# Reading an Antibody Interface on a Lysine-Rich Bacterial Surface

How does an antibody hold a surface that is both charged and greasy? The target here, a DUF2958 domain-containing protein from Alphaproteobacteria, posed that problem. Its site combined flexible N-terminal residues, lysines, and a helix face with small and nonpolar residues. Lysines call for negative charge, greasy patches call for nonpolar or aromatic side chains, and small residues leave room for close approach. The binder was an antibody Fv, with a heavy and a light chain.

Both the structures and the verdicts on binding were computed; no affinity was measured, and whether any design really binds is unknown. Numbering runs sequentially along each chain shown.

Target sequence: MPQKLITKAIAGKLISNWDKDGDITPPVARIVSPVGGATWLLLCAKPEDPDIMFGLCDLGMGEPELGYVSLAELKAIRVPVRVRFGNENRKLGELPLERDLYFEATHPLMVYWQAAKDAGRIIEYPDKLKAAAAKLAESAGD

Starting design: VH: EVQLQESGAELMKPGASVKISCKATGYNITDYDTEWIKQRPGHSLEWIGEIYFGDGEIYYNEKVKGKVTFTADASSNTAYMQLSSLTSEDSAVYYCARGNFIMEYWGQGTTLTVSS VL: DIELTQSPATLSVTPGDSVSLSCRASQSLDANVHWYQQKSHESPRLLIKYIYVLESGIPSRFSGSGSGTDFTLSINSVETEDFGVYFCQQNLGDTYTFGGGTKLDIK

Folding the sequences together gives this model.
Amino acid sequence: MPQKLITKAIAGKLISNWDKDGDITPPVARIVSPVGGATWLLLCAKPEDPDIMFGLCDLGMGEPELGYVSLAELKAIRVPVRVRFGNENRKLGELPLERDLYFEATHPLMVYWQAAKDAGRIIEYPDKLKAAAAKLAESAGD
Amino acid sequence: EVQLQESGAELMKPGASVKISCKATGYNITDYDTEWIKQRPGHSLEWIGEIYFGDGEIYYNEKVKGKVTFTADASSNTAYMQLSSLTSEDSAVYYCARGNFIMEYWGQGTTLTVSS
Amino acid sequence: DIELTQSPATLSVTPGDSVSLSCRASQSLDANVHWYQQKSHESPRLLIKYIYVLESGIPSRFSGSGSGTDFTLSINSVETEDFGVYFCQQNLGDTYTFGGGTKLDIK
Repeated sequence: MPQKLITKAIAGKLISNWDKDGDITPPVARIVSPVGGATWLLLCAKPEDPDIMFGLCDLGMGEPELGYVSLAELKAIRVPVRVRFGNENRKLGELPLERDLYFEATHPLMVYWQAAKDAGRIIEYPDKLKAAAAKLAESAGD
Repeated sequence: EVQLQESGAELMKPGASVKISCKATGYNITDYDTEWIKQRPGHSLEWIGEIYFGDGEIYYNEKVKGKVTFTADASSNTAYMQLSSLTSEDSAVYYCARGNFIMEYWGQGTTLTVSS
Repeated sequence: DIELTQSPATLSVTPGDSVSLSCRASQSLDANVHWYQQKSHESPRLLIKYIYVLESGIPSRFSGSGSGTDFTLSINSVETEDFGVYFCQQNLGDTYTFGGGTKLDIK
């Protein structure tokens, strides 16, 4: 069985970020679909209702977006696993989403957002994130 | 409405085993952690552990390892805690609780008395 | 295990007094600090979650604050229904732990 998408320790970090600025605050957790390319970088959660989370969401359709997402909805997602067998496209089963156990954010959320806008998907290559950070610094004139 | 109903008080002899039940209503126990908490008279609360029935993940407080066993029955929507090799130190009130990261709903408590 | 130290152990007050109860942690806790009230012969009741967020139905005279290792529960104008024991609790570590409790008693 898969691990919990959000641990108690991660929930505390998400909640402590609720009032923090995404320009300086890194995402806490990376949630991924095991197939199909969907990815979520979670920044914060609402203290009154931690089911309500905010982050950078990419459903694998070329439109990464900042937005709210429900933890209950993420837990409920099942992604079909299909393989081609002769002329048939057979369903082997379904998989839940996973938390990336090795994720360590290297930049604030808004840097990931800029890089994702430029690429049409969430990307985490160091040179791409560095370029996105430089681009944001030029725009801010700081 | 979320409610947790625990089994009734138990009077036990040293060396015996006891199984405390926690019946949930208002939610499905497979969707949440079930927490177990011990409180000896005049003492603070002590976390015993948790079970997430969805994946069968169980965590025991190291202090009670080998003493307790968690199980659950989805068909009756009931969680269980078994205590083995009872001693007088096991005399306490035992609570079950449900939470979404925290313990929002508590059972009424089960008083266990172990006397020779 | 993360230790929580509550002080004072007992606090005797008259209804109408305002009080603050301290909880200190052996390490930094992010937002993973919660407060419970337990009246005699009752189950604990969640009062405050994530340092400062009141649980539904808890009167606004209760508030929480703090950061790092130092956390405070405050009761503005204690009422007779508030007497009992108050526990802080952390769930940052793999093992949940509770403070030893502060008994709020009538003077």

In the starting model, heavy D33 and E50 formed salt bridges with target lysines, K4 for both and K8 for E50. Heavy F101 covered a patch of I6, T7, K8, A11 and L71, while the light chain lay along the helix and the nearby P47–P50 loop. This design was the first current lead.

## The CDR3 loops over K8

The first mutant paired heavy N100→L with light N91→Q. N100 had only grazed the target's K75, while N91 had rested against K8. Following both substitutions, binding was predicted to be essentially unaltered, so the lead stayed as it was. L100 now packed on P50, D51 and L71, but Q91 touched K8 only lightly. A gain at one position may have offset a loss at the other.

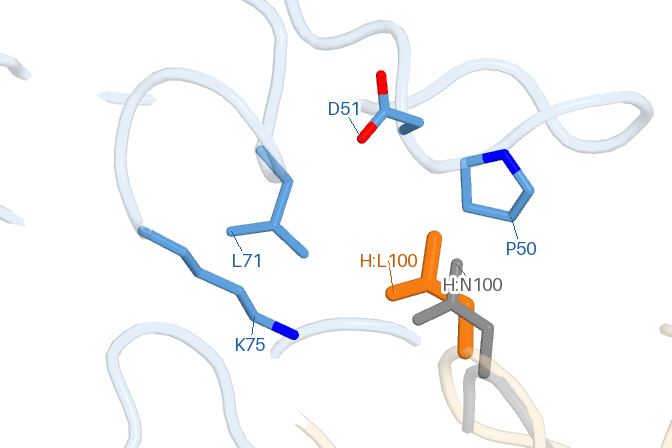
Heavy N100→L, with the old side chain in gray, the new one in orange and target residues P50, D51, L71 and K75 in blue. These views use one predicted model apiece and draw its polar contacts as dashes; the text counts only contacts that most of the models share.

Next came heavy F101→Q with light Y50→R. F101 covered the patch described above, and Y50 packed on I15 and P50. Regarding the target, this mutant was predicted to be a far worse binder than the current lead, and was dropped. Neither new side chain could be placed reliably, so its contacts are unknown. Polar glutamine is probably a poor substitute for an aromatic ring on a largely nonpolar patch, but the pair was not separated.

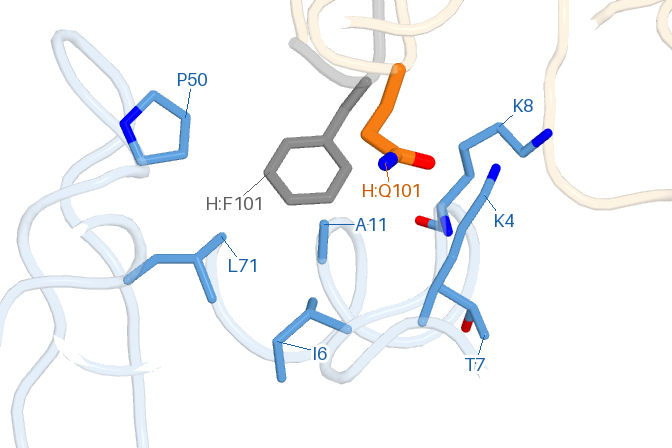
Heavy F101→Q laid onto the earlier design's pose, with target residues including I6, K8, A11 and L71.

Light N91→D was then made alone, at the residue resting against K8. With this substitution, binding was predicted to improve, and D91 entered the lead. It still packed on K8, even as heavy D55 lost M1, heavy F101 lost T7 and light A31 lost I15. The likely reason is charge: aspartate is negative, and lysine is positive.

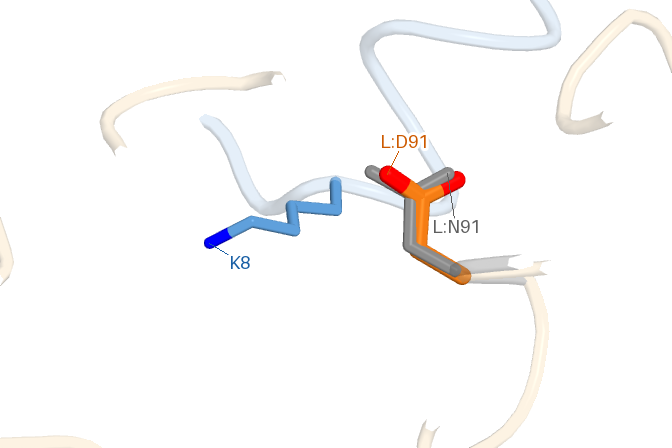
Light N91→D beside target residue K8.

## The light chain along the helix

Light N32→S was combined with light Y52→H. N32's side chain hydrogen-bonded to the backbone of K8, whereas Y52 just brushed D19 and P47. Annotation for this mutant: probably a worse binder, so neither substitution was kept. S32 merely skimmed K8 and G12, H52 found no steady contact, and A31 lost its packing on G12. Serine's shorter side chain may have been unable to keep the hydrogen bond.

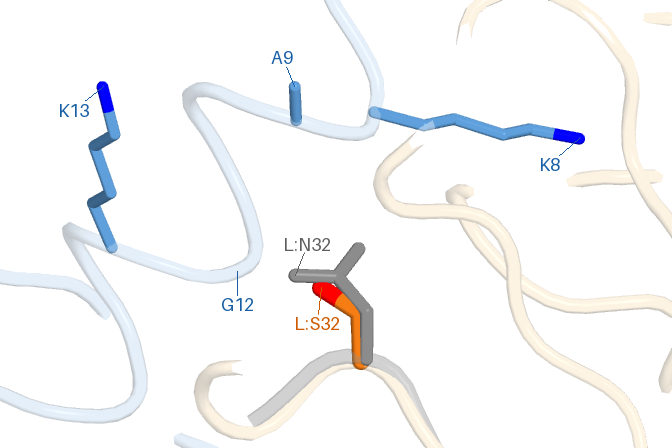
Light N32→S, with target residues K8, A9, G12 and K13.

Light Y96→F was tested alone, where the tyrosine packed on K8. With F96 in place, the target was predicted to be engaged about as well as by the current lead, which was left unchanged. F96 kept the packing on K8. Elsewhere, heavy E57 gained contacts with P2 and K4, the side chain of heavy Y59 hydrogen-bonded to P2's backbone, and heavy N100 lost a hydrogen bond to K75. The aromatic ring appears to matter more here than the hydroxyl.

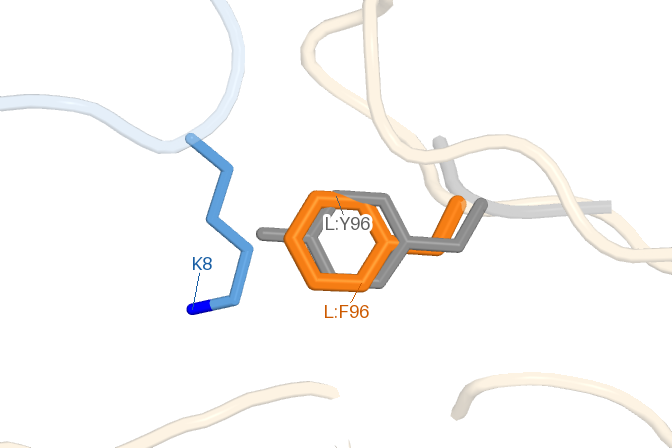
Light Y96→F beside target residue K8.

The next mutant joined light D30→L to light V53→R. D30 had lightly touched G12 and K13; V53 had packed on P47 and E48. Predicted target binding was diminished, and the lead stood. R53 gained a salt bridge with D19 and kept P47, but L30 had no steady contact. Light A31 also lost G12, and heavy N100 lost K75, while heavy Y52 gained K75. Removing a negative charge near K13 may have hurt, though the two substitutions cannot be told apart.

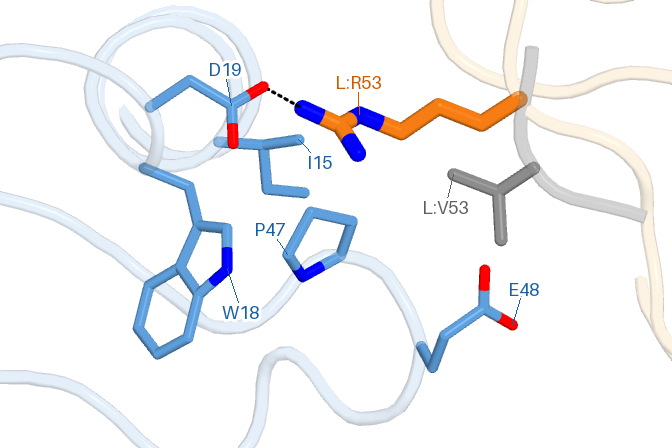
Light V53→R, with target residues including D19, P47 and E48.

Light Y96→F then returned, this time with light V33→L. Y96 still packed on K8, and V33 had no steady target contact. Following these substitutions, binding was predicted to be enhanced, and both were carried forward. F96 stayed on K8, L33 remained out of contact, and A31 regained I15. Because F96 alone had been roughly neutral, the gain seems to depend on L33 being present. Its larger side chain may support the loop indirectly, but the contacts do not prove it.

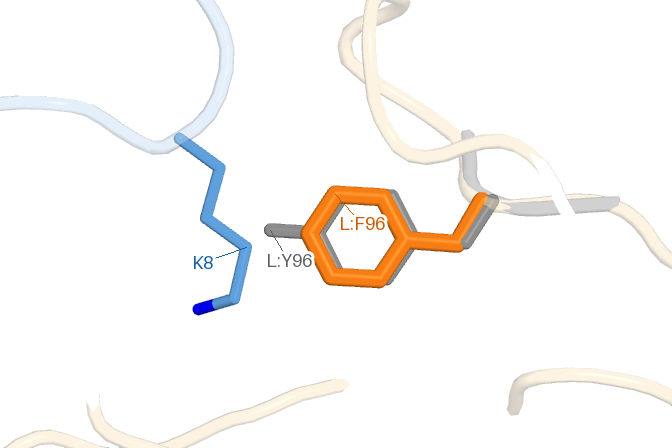
Light Y96→F, from the mutant that also carried V33→L, beside target residue K8.

## The lysines and the target's N-terminus

Two heavy-chain acids changed together: D33→S and D55→N. D33 formed salt bridges with K4 and K8, and D55 packed on P2. Regarding the target, the mutant was predicted to be a worse binder than the current lead, so both acids stayed. S33 made no steady contact, and N55 barely reached M1 and P2; heavy F101 also lost K8, and light A31 lost S16. The loss of D33's negative charge opposite two lysines is a plausible cause, though not an isolated one.

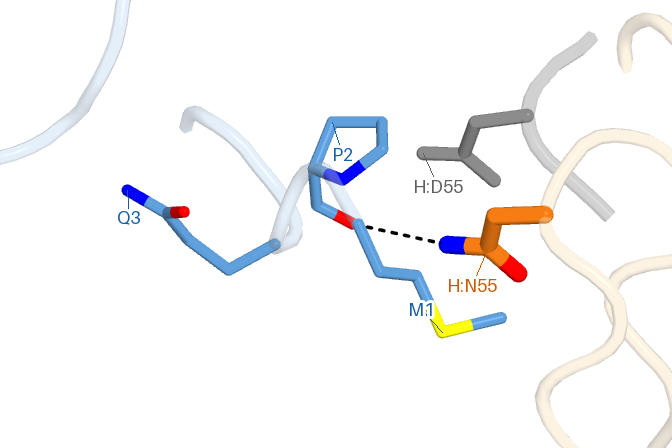
Heavy D55→N, with target residues M1, P2 and Q3.

Light L92→K followed alone; L92 had packed on A9. With this substitution, binding was predicted to improve, and K92 joined the lead. Yet K92 itself barely touched A9. The visible gain was elsewhere, in a salt bridge between light D30 and the target's K13. That attraction between opposite charges may explain part of the result, but how K92 brought it about is unclear.

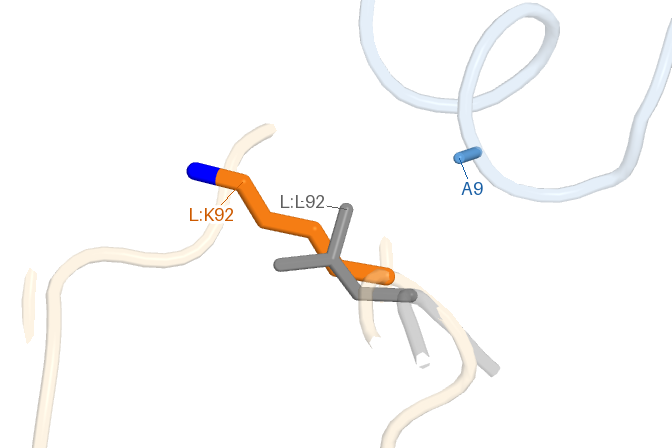
Light L92→K beside target residue A9.

Heavy T30→K was another single substitution, at a residue without steady target contact. Annotation: probably a neutral change, and it was not adopted. K30 made no contact either, although the backbone of heavy N100 gained a hydrogen bond to K8. A side chain that does not reach the target probably has little direct influence.

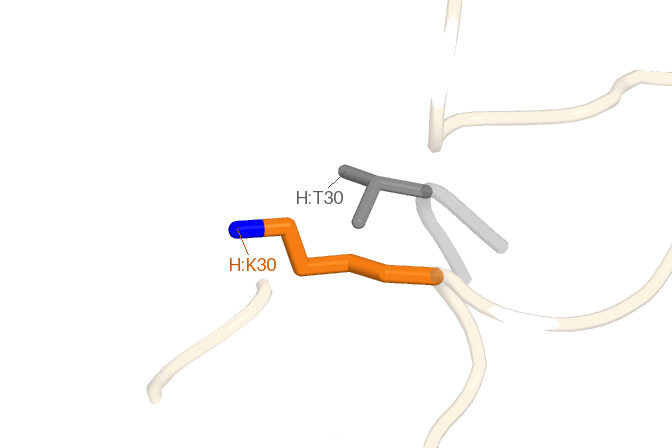
Heavy T30→K, with no target residue close enough to be drawn.

Three substitutions then came together: heavy E57→L, light Y52→K and light T95→P. E57 barely touched Q3, Y52 packed on P47, and T95 made no steady contact. With all three in place, the target was predicted to be engaged better than by the current lead, and all were retained. L57 packed on P2, Q3 and K4, while K52 only brushed D19 and P95 touched nothing. Nonpolar leucine beside proline is the clearest candidate, but its share of the gain is unknown.

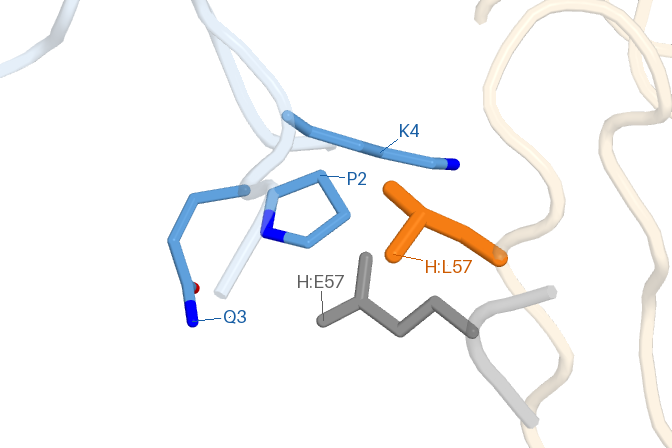
Heavy E57→L, with target residues P2, Q3 and K4.

Heavy D55→L was paired with heavy G99→S. D55 barely touched P2, and G99 had no steady contact. Predicted target binding was enhanced, and both substitutions were carried forward. L55 packed on P2, and S99 hydrogen-bonded to K8. Heavy Y52 also gained K4, heavy F101 gained T7 and light N32 gained G12, while L57 lost K4 and light Y50 lost P50. Leucine suits a nonpolar proline and serine can hydrogen-bond, so either change, or both, may have helped.

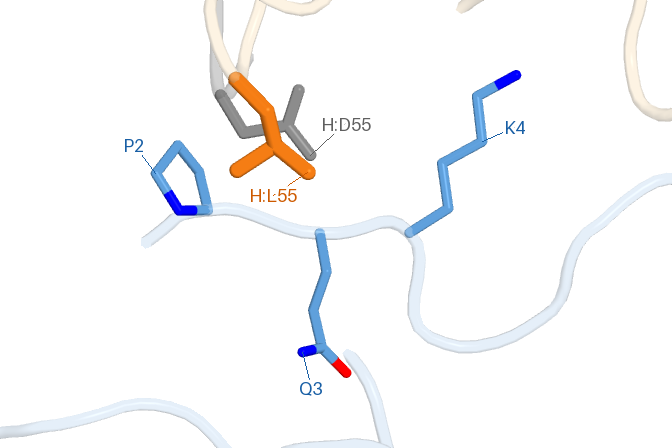
Heavy D55→L, with target residues P2, Q3 and K4.

## The center shared by both chains

Heavy D33→E and F101→R were combined with light F96→W. D33 held K4 and K8, F101 covered I6, T7, K8, A11 and L71, and F96 packed on K8. Following these substitutions, binding was predicted to be greatly reduced, and none was kept. E33 preserved both salt bridges and W96 still packed on K8, but R101 retained only A11. This points to F101→R, which put a positive charge where an aromatic ring had covered a greasy patch, though the test was not isolated.

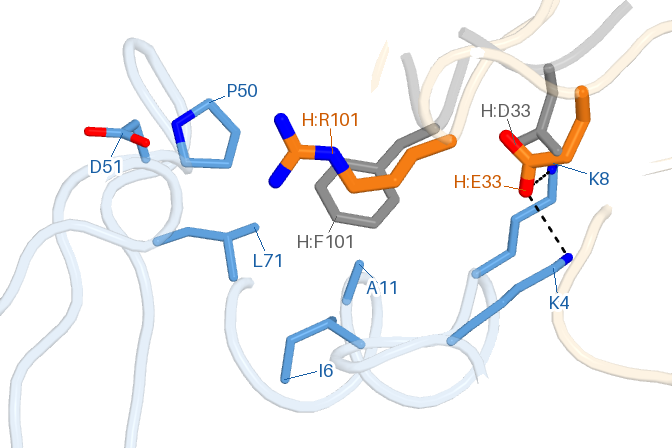
Heavy F101→R and D33→E, with target residues including K4, I6, K8, A11 and L71.

Light A31→N was made alone. A31 shared a backbone-to-backbone hydrogen bond with G12 and packed on G12, I15 and S16. Regarding the target, this was predicted to be a far worse binder than the current lead, and A31 was restored. N31 kept G12 and S16 but lost I15 and the backbone hydrogen bond. Contacts from heavy Y52 to K4, heavy S99 to K8 and light N32 to G12 also disappeared. Asparagine is larger and more polar than alanine, which probably disturbed this close approach.

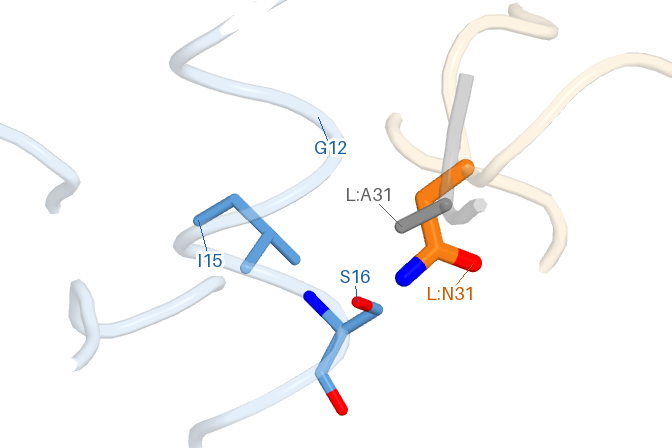
Light A31→N, with target residues G12, I15 and S16.

Heavy D33→N was joined by light N32→Q. D33 formed salt bridges with K4 and K8; N32's side chain hydrogen-bonded to K8's backbone and packed on G12. With these substitutions, binding was predicted to weaken sharply, and the lead was unchanged. Neither new residue could be placed reliably, so no new contacts can be described. Asparagine lacks aspartate's charge and glutamine is longer than asparagine; either difference could have contributed.

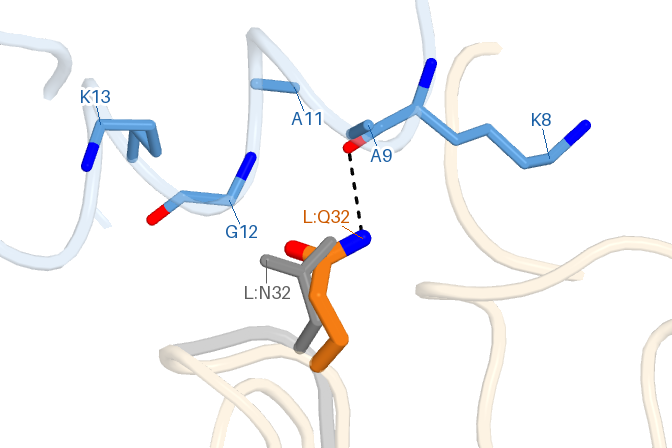
Light N32→Q, with target residues K8, A9, A11, G12 and K13.

Another mutant combined heavy L55→V, light A31→I and light D91→Y. L55 packed on P2, A31 made the helix contacts just described, and D91 packed on K8. Annotation: probably a much worse binder, and all three substitutions were discarded. V55 barely touched P2. I31 kept its packing but lost the backbone hydrogen bond to G12, and Y91 still packed on K8. Heavy S99 lost K8, light D30 lost K13 and light N32 lost G12, despite new contacts from heavy L57 to K4 and from light K49's side chain to E48's backbone. Extra bulk at 31 and lost charge at 91 are both plausible causes.

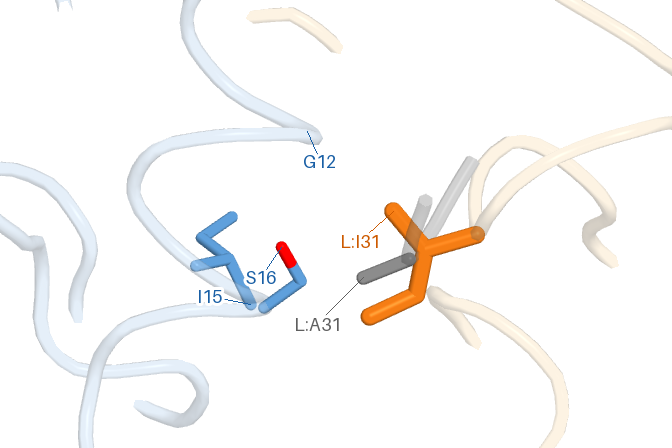
Light A31→I, with target residues G12, I15 and S16.

Heavy L55→V returned with light Y50→W. L55 packed on P2, and Y50 on I15. With both in place, the target was predicted to be engaged about as well as by the current lead, which therefore remained. V55 packed on P2, W50 reached A11, G12 and I15, and heavy L57 gained K4. Heavy S99 lost K8 and light N32 lost G12, as in the previous mutant, so those losses alone probably do not explain its steep decline. Tryptophan preserves aromatic character at position 50, which may be why the exchange was tolerated.

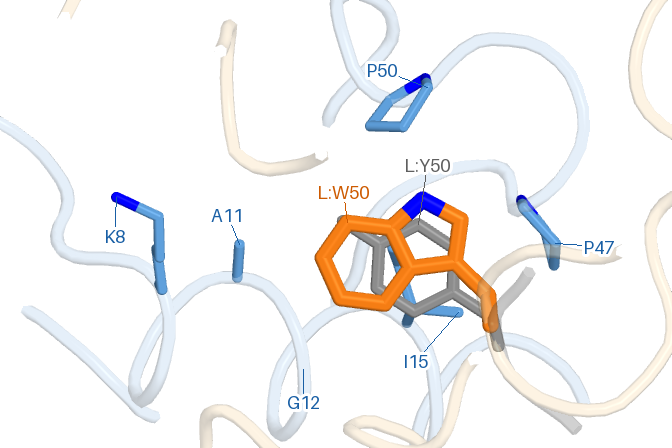
Light Y50→W, with target residues including A11, G12, I15 and P50.

The overall best was therefore the lead that already carried heavy D55→L, E57→L and G99→S, with light V33→L, Y52→K, N91→D, L92→K, T95→P and Y96→F. It was predicted to be a far better binder than the starting design.

Final design: VH: EVQLQESGAELMKPGASVKISCKATGYNITDYDTEWIKQRPGHSLEWIGEIYFGLGLIYYNEKVKGKVTFTADASSNTAYMQLSSLTSEDSAVYYCARSNFIMEYWGQGTTLTVSS VL: DIELTQSPATLSVTPGDSVSLSCRASQSLDANLHWYQQKSHESPRLLIKYIKVLESGIPSRFSGSGSGTDFTLSINSVETEDFGVYFCQQDKGDPFTFGGGTKLDIK

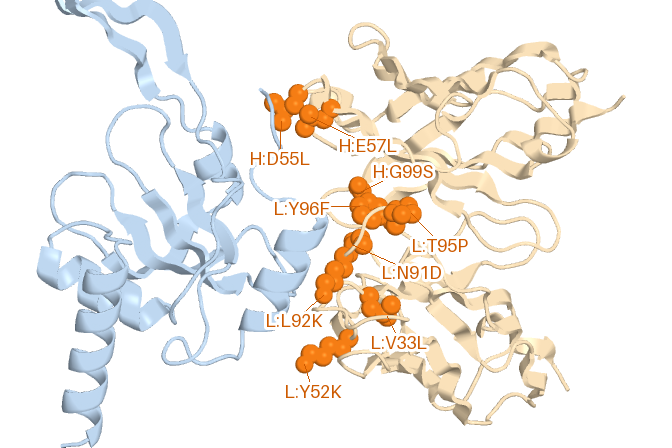
The whole final complex, with the target in pale blue, the binder in pale orange and side chains that differ from the start as orange spheres.

## What this target wants from a binder

The predictions favor negative charge facing the lysines. Heavy D33 and E50 sit with K4 and K8, and heavy E35 with K8. Mutants that removed the charge at D33 fared worse, though always alongside another substitution; E35 and E50 were never varied. Light D91 has the cleanest support, since N91→D helped on its own.

At the center, the predictions favor an aromatic residue at heavy 101. Both mutants with a polar or charged replacement there fell sharply, although each had other changes. Light 96 accepts tyrosine or phenylalanine, and light 50 appears to accept tyrosine or tryptophan.

Near P2, nonpolar side chains at heavy 55 and 57 look favorable, but their benefits were never isolated. Along the helix, light A31 should stay small: A31→N alone was strongly unfavorable, and A31→I appeared in another steep decline. Light N32 also seems worth keeping for its hydrogen bond to K8's backbone, with the caution that its replacements were tested only in pairs.

Finally, a new contact is not automatically a gain. Light R53 formed a salt bridge in a mutant predicted to be worse, while light K92 helped despite barely touching the target itself.